# A two-helix minibinder for a Streptomyces sulfatase-modifying factor domain protein

The starting design was a 63-residue minibinder with two helices joined by a loop: LKELTRFLLKILFKDFIKKKKKSKNFEFNESVIEEFFKFAKPFMKVVKKVEKILKKKSKKKNQ

Its target was a sulfatase-modifying factor enzyme domain-containing protein from Streptomyces, or possibly one domain of it: MGGNSWWQIGPYDADPAVAFRRAQADELAEDDRGFPDRTIEELWKSEDWAEYIFTGGTATVLDQIRTVDATAPEDGPYMRPLTREEVRAWCPHGKPTAAEWEAALRADDDLYPDRGLGRCTPLFEGGEPTRIGYWGVTAD

Modelled complex:
Amino acid sequence: MGGNSWWQIGPYDADPAVAFRRAQADELAEDDRGFPDRTIEELWKSEDWAEYIFTGGTATVLDQIRTVDATAPEDGPYMRPLTREEVRAWCPHGKPTAAEWEAALRADDDLYPDRGLGRCTPLFEGGEPTRIGYWGVTAD
Amino acid sequence: LKELTRFLLKILFKDFIKKKKKSKNFEFNESVIEEFFKFAKPFMKVVKKVEKILKKKSKKKNQ
Repeated sequence: MGGNSWWQIGPYDADPAVAFRRAQADELAEDDRGFPDRTIEELWKSEDWAEYIFTGGTATVLDQIRTVDATAPEDGPYMRPLTREEVRAWCPHGKPTAAEWEAALRADDDLYPDRGLGRCTPLFEGGEPTRIGYWGVTAD
Repeated sequence: LKELTRFLLKILFKDFIKKKKKSKNFEFNESVIEEFFKFAKPFMKVVKKVEKILKKKSKKKNQ
């Protein structure tokens, strides 16, 4: 696929927006790229940050501005949770483990979105959601 | 192709922002970012098509 495909796992929250922002904060806190003490909101108000993302990206959850509804069109640099139907297309029982999700990503390039977009889904252990899988493709 | 794509996206972004800054009331925000993504989408689709063509030629040569 074009750009760099990437994936990562973040902490679970029933609210995808909360979980996504937490994953971004964790990523930014461990980042050595020189983004000192700016919030996610401050970064996305910066022309320099947007240029960096659109001309290369970080190949992390930092590449998307915010979550959108699972049924939203993929028309911007947003993080979209998959619908139940989409998950069941590669995981018929509907509650993928991290291992099942990773295997699906390796098996099917069509699970990746177009450039600059991100997708996510809860990951299950013992029938309970415990983490969220994020994946996407860089813009370059 | 990746280095060329990166270079052209940089030019497209800078040119897009330059045109937007001609407005006295310009403010960089999420709406501007959405507009740029829509503006750049045809270019990204062309790159994807070119990448598929190159991948197809590589498979033919390897057979």

All structures and binding outcomes here were predicted by a model, and none was measured experimentally.

Helix 1 ran past the target's acidic D140, E51 and E47, and the loop laid F28 against target K45, S46, E47 and A50. Binder F13, I33 and F36 gathered around target F54. Helix 2 stretched from target R66 past D75 to R115. This design was the first baseline.

## Helix 2 along target D75 and R115

Candidate 1 combined K14R, E34Q, F37H and K55I, and ranked better. R14 kept the salt bridge to target E51 and added packing. Q34 moved its hydrogen bond from target Y78 to D75, H37 exchanged target L117 for F54, and I55 made no steady contact. Binder K38 replaced K41 as the partner of D75, while K48 lost its bridge to target D114. Removing a negative charge near D75 may have helped, though no substitution was isolated. All four were carried forward.

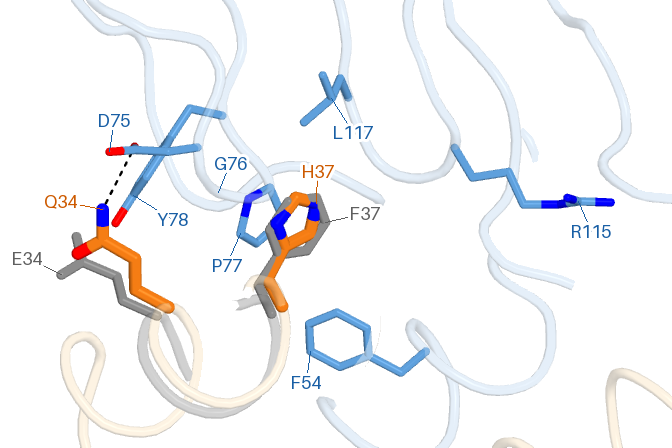
F37H and E34Q near target F54, D75 and Y78, with old side chains gray, new ones orange and target residues blue. Throughout, dashed lines are the polar contacts of just the one model drawn; the text counts only contacts that most of the models share.

Q34R, in candidate 2, left the ranking about level and was not kept. Arginine only grazed target D75 and Y78, giving up glutamine's hydrogen bond. Binder K38 also let go of D75, while K48 regained target D114, perhaps in compensation.

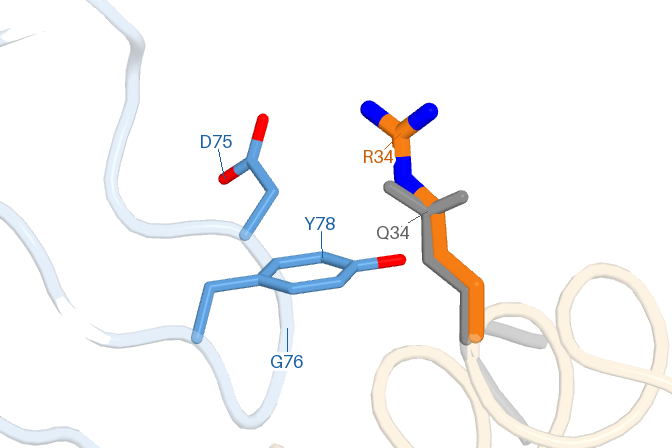
Q34R beside target D75, G76 and Y78.

With K10Y and H37Q, candidate 3 was a poorer predicted binder. Y10 touched target E51 but no longer T55, and Q37 kept target F54 and P77 but lost D75 and G76. Binder R14 also lost its salt bridge to target E51. New polar contacts elsewhere apparently did not make up the difference.

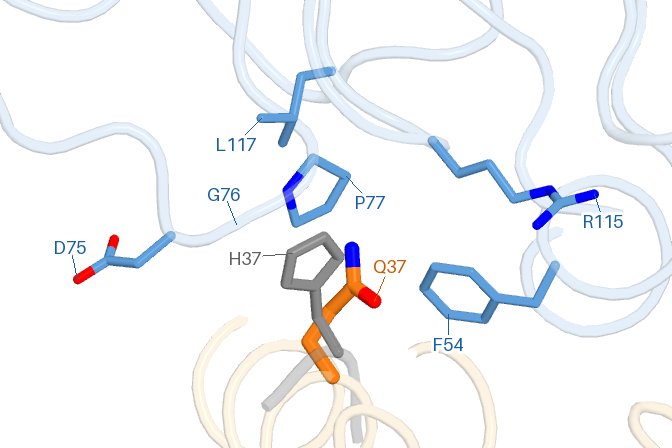
H37Q among target F54, D75, G76 and P77.

M44H, candidate 4, was expected to help and entered the baseline. Methionine had rested against target R115 and A139, whereas histidine packed against R115 alone. Binder Q34 gained packing with target D75, and H37 lost it with F54. These small shifts did not clearly explain the gain.

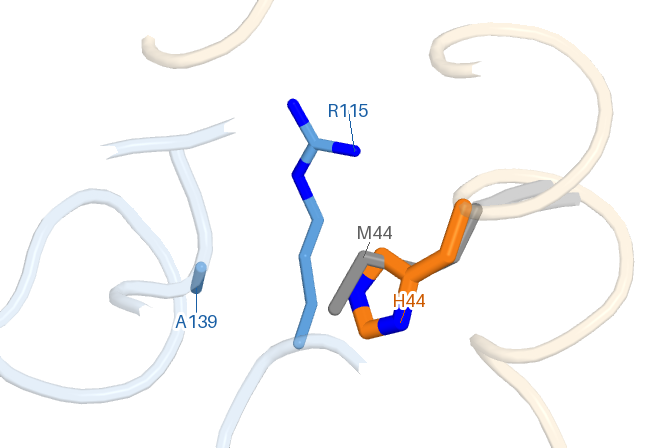
M44H next to target R115 and A139.

## Polar contacts at target D140, E51 and R66

Candidate 5 carried T5V and ranked much like the baseline, which stayed in place. Valine lay against target D140 just as the similarly shaped threonine had, suggesting that the hydroxyl contributed little.

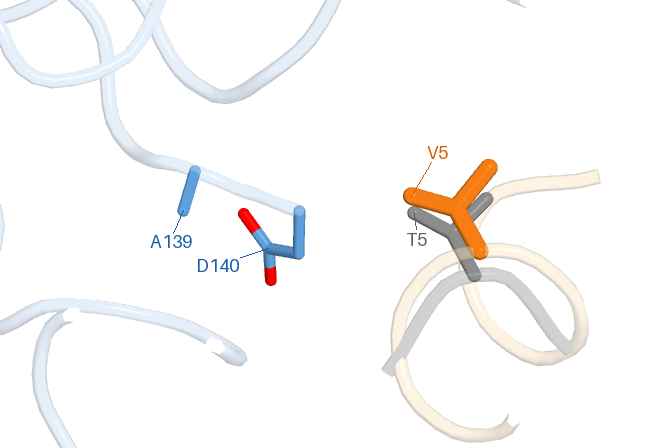
T5V beside target A139 and D140.

K10R made no appreciable difference in candidate 6 and was set aside. Lysine had only brushed target E51 and T55, while arginine formed a salt bridge with that glutamate. Such pairs can gain little overall, because both charges give up contact with water.

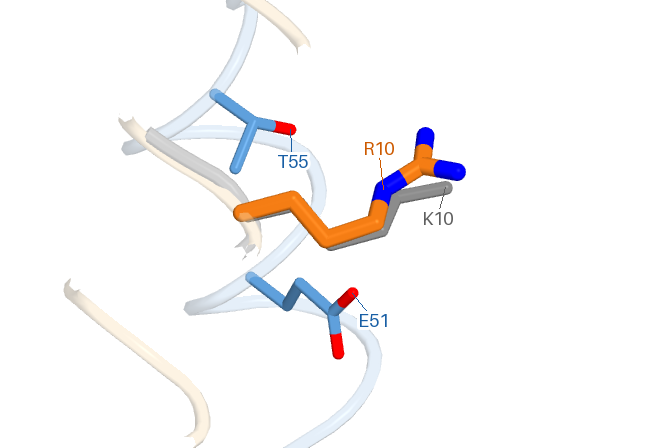
K10R facing target E51 and T55.

Candidate 7, E30D, ranked worse. Glutamate had bridged to target R66, hydrogen-bonded to Y78 and packed against I65 and Y78. Aspartate, one carbon shorter, kept only the salt bridge, so the site appeared to need reach as well as charge.

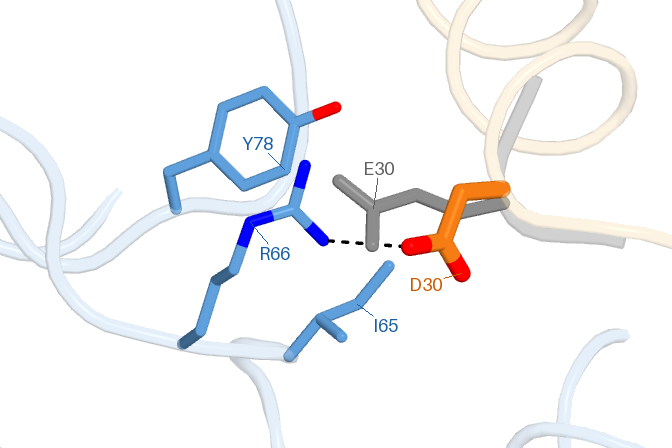
E30D with target I65, R66 and Y78.

## The loop and its flanking helices

L9F, R14H, F28W and I33V together made candidate 8 a far poorer predicted binder. F9 kept target T55 and exchanged A139 for D140, and H14 replaced the salt bridge to target E51 with a hydrogen bond. W28 retained the loop's packing and added hydrogen bonds to the target backbone at W44 and S46, while V33 kept isoleucine's partners. The contacts did not account for so large a drop.

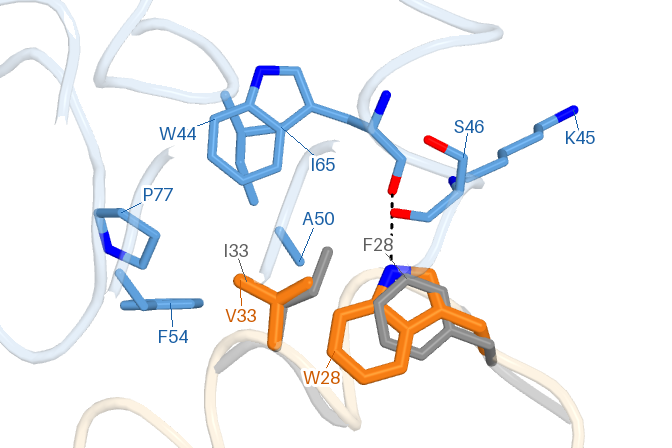
F28W and I33V near target W44, K45, S46 and F54.

Candidate 9 brought K2H, K10G, F28N and V47Y, and ranked far worse. The model could not place it reliably, so its new contacts were unknown. In the baseline, K2 had hydrogen-bonded to target N4 and F28 had anchored the loop, while K10 and V47 hardly reached the target. Losing the aromatic ring or loosening helix 1 with glycine were both plausible causes.

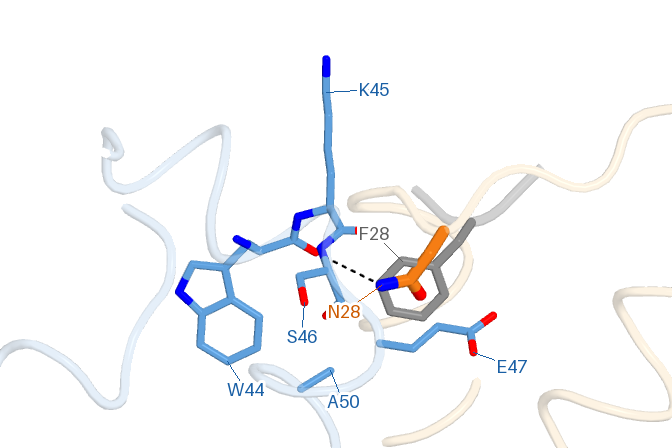
F28N by target K45, S46, E47 and A50.

R6Q, R14W, Q34T and E51D left candidate 10 roughly even with the baseline, and none was retained. Q6 and W14 made hydrogen bonds in place of salt bridges to target D140 and E51, respectively. T34 bonded to target Y78 instead of D75, and binder D51 left target R115 for M1. These positions seemed tolerant, although gains could have masked losses.

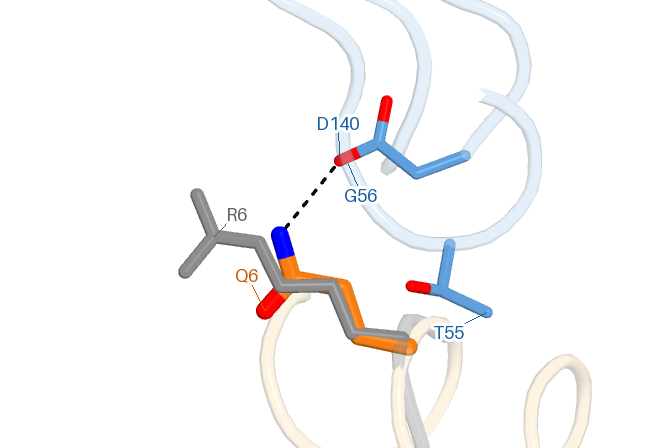
R6Q near target T55, G56 and D140.

In candidate 11, the set R6N, F28Y, Q34L and F36I was expected to hurt badly. N6 lost the bridge to target D140, and L34 could not hydrogen-bond to target D75, which also lost packing from binder H37 and K38. Y28 kept the loop's partners and I36 still met target F54. Weaker polar contacts or a subtler misfit at the two phenylalanine sites could have been responsible.

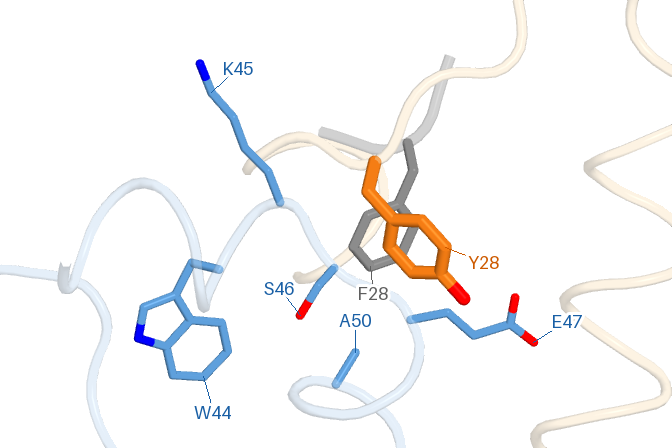
F28Y against target K45, S46, E47 and A50.

Candidate 12 paired E30R with F36G and ranked far worse, with no dependable bound arrangement. E30R put a positive charge where glutamate had paired with target R66, and F36G removed a ring that had lain against target F54. Either could have disrupted the interface.

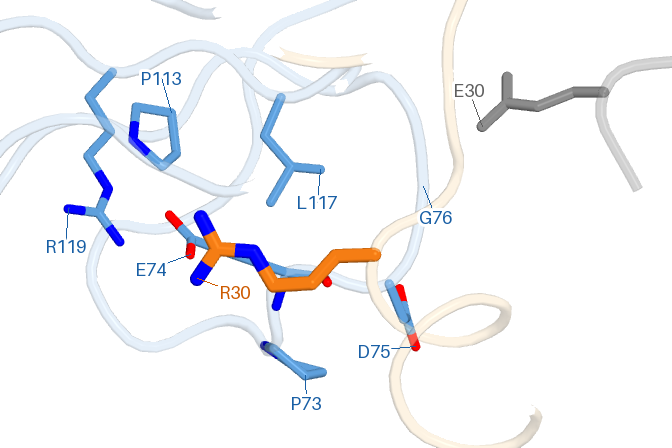
E30R, with the variant laid onto the baseline's pose, and target E74, D75, L117 and R119.

A combination of T5Y, R6N, F28R and E51D made candidate 13 a much poorer predicted binder. R28 hydrogen-bonded to the backbone of target K45 but lost phenylalanine's packing, and N6 lost the bridge to target D140. Y5 and binder D51 both gained contact with target M1 while keeping their old partners. The lost loop packing was a likely, though unisolated, contributor.

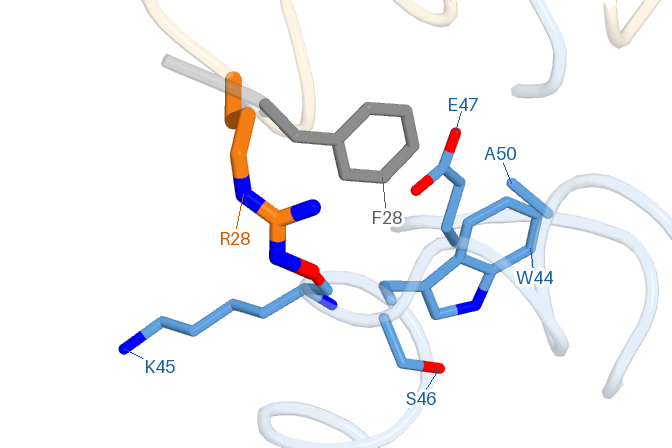
F28R beside target K45, S46, E47 and A50.

## Helix 1, from the target's termini to F54 and E47

K2R, candidate 14, had little effect on the ranking and was not adopted. Arginine traded the hydrogen bond to target N4 for packing there and a salt bridge to target D140, apparently an even exchange.

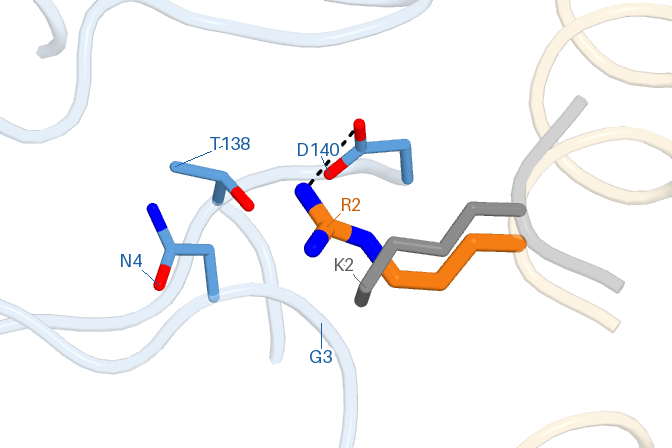
K2R near target N4 and D140.

Candidate 15 contained L9S, F13N, F28R and I33A, and ranked far worse. No trustworthy pose emerged. The original side chains had covered much of the target's surface around W44, A50, F54 and T55. Making them all smaller or more polar probably removed too much hydrophobic contact.

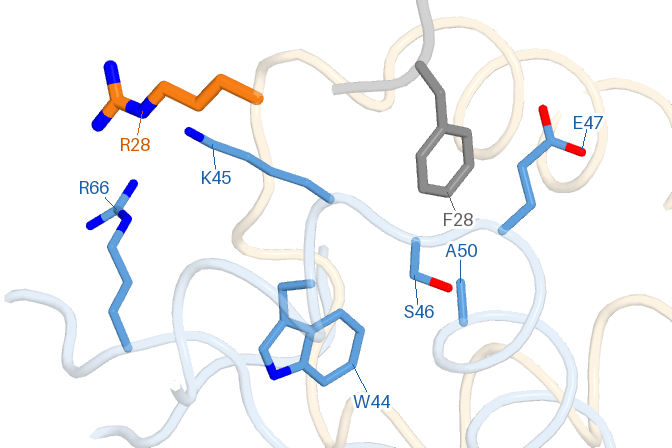
F28R, with the variant laid onto the baseline's pose, and target K45, S46, E47 and A50.

F13S alone, in candidate 16, was expected to hurt greatly. Phenylalanine had pressed against target A50, E51 and F54, whereas serine merely skimmed target E51, F54 and T55. A small polar side chain presumably could not fill the space left by the ring.

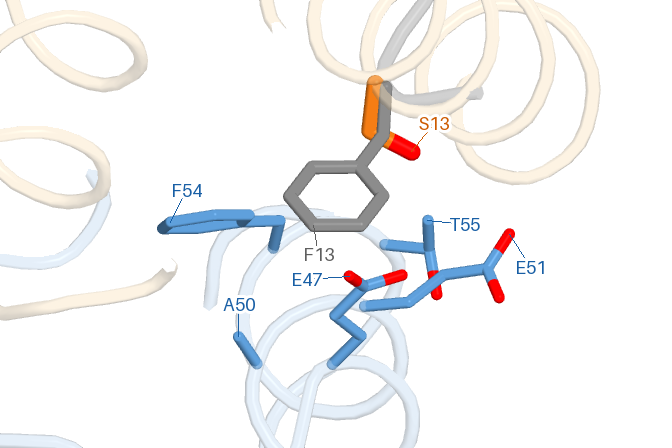
F13S opposite target A50, E51 and F54.

With I17L, candidate 17 ranked about the same, and the baseline stood. Leucine packed against target E47, which isoleucine had scarcely reached. Extra nonpolar contact with a charged residue seemed to offer little.

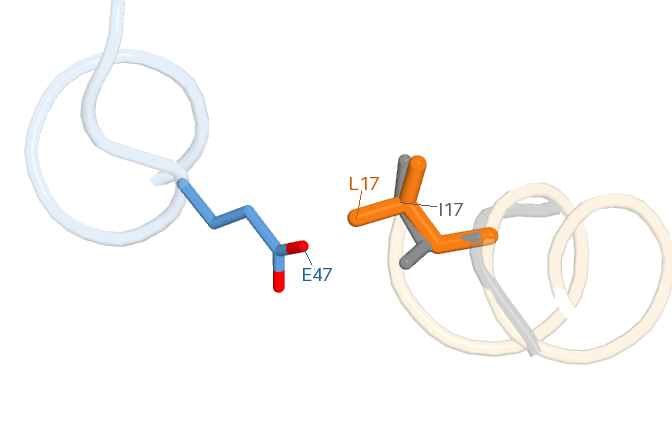
I17L next to target E47.

## Around target F54 and E51

Candidate 18, with I33V and A40I, was a better predicted binder and became the baseline. V33 preserved the packing against target W44, F54, I65 and P77. Alanine had made no steady contact, but I40 reached target F54, while binder E30 and Q34 added contacts with target R66 and D75. Fuller burial of F54 was a plausible explanation, although neither substitution was tested alone.

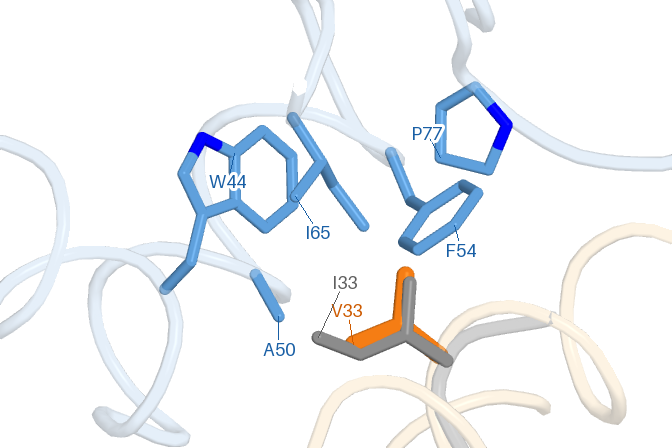
I33V among target W44, F54, I65 and P77.

Candidate 19 applied K10R to this baseline and again left the ranking essentially unmoved, so it was not kept. Arginine turned a glancing contact into packing and a salt bridge with target E51, while binder I55 lost contact with target M1.

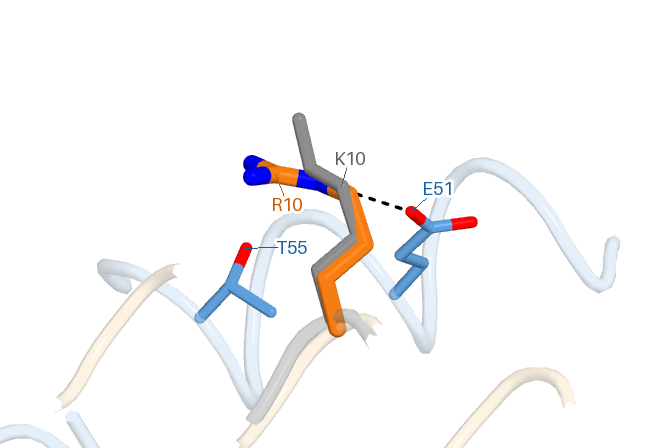
K10R alongside target E51 and T55.

## The whole interface

The best design was candidate 18, carrying K14R, I33V, E34Q, F37H, A40I, M44H and K55I. It ranked far better than the start and had a confidently predicted interface.

Its sequence was: LKELTRFLLKILFRDFIKKKKKSKNFEFNESVVQEFHKFIKPFHKVVKKVEKILIKKSKKKNQ

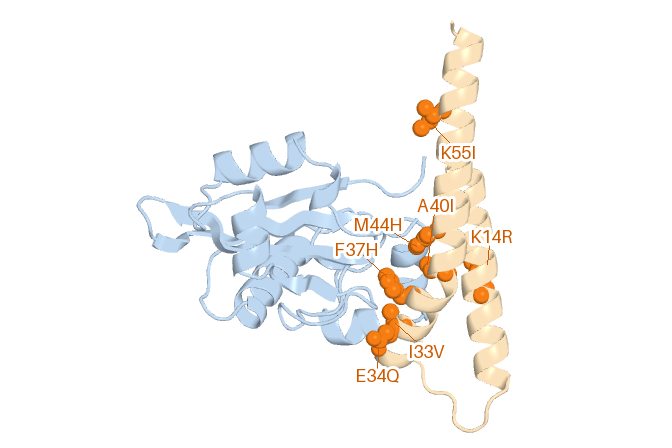
The final complex, with the target pale blue, the binder pale orange and side chains that differ from the start as orange spheres.

The predictions favored a hydrophobic cluster around target F54, built from aromatic F13 and F36 and branched V33 and I40 on the binder. The evidence was most direct for F13. Phenylalanine also seemed preferred at binder position 28, since every candidate that replaced it ranked far worse, although each carried other substitutions.

Around that core, the predictions favored glutamate at binder position 30, long enough to engage both target R66 and Y78, and histidine at 44 beside target R115. Binder Q34, H37 and K38 supplied polar partners for target D75, though position 34 tolerated alternatives. Extra salt bridges from binder positions 2 and 10 brought no clear predicted benefit. The changes to avoid were shortening binder E30, putting a small polar residue at 13 and, less certainly, giving up the phenylalanines at 28 and 36.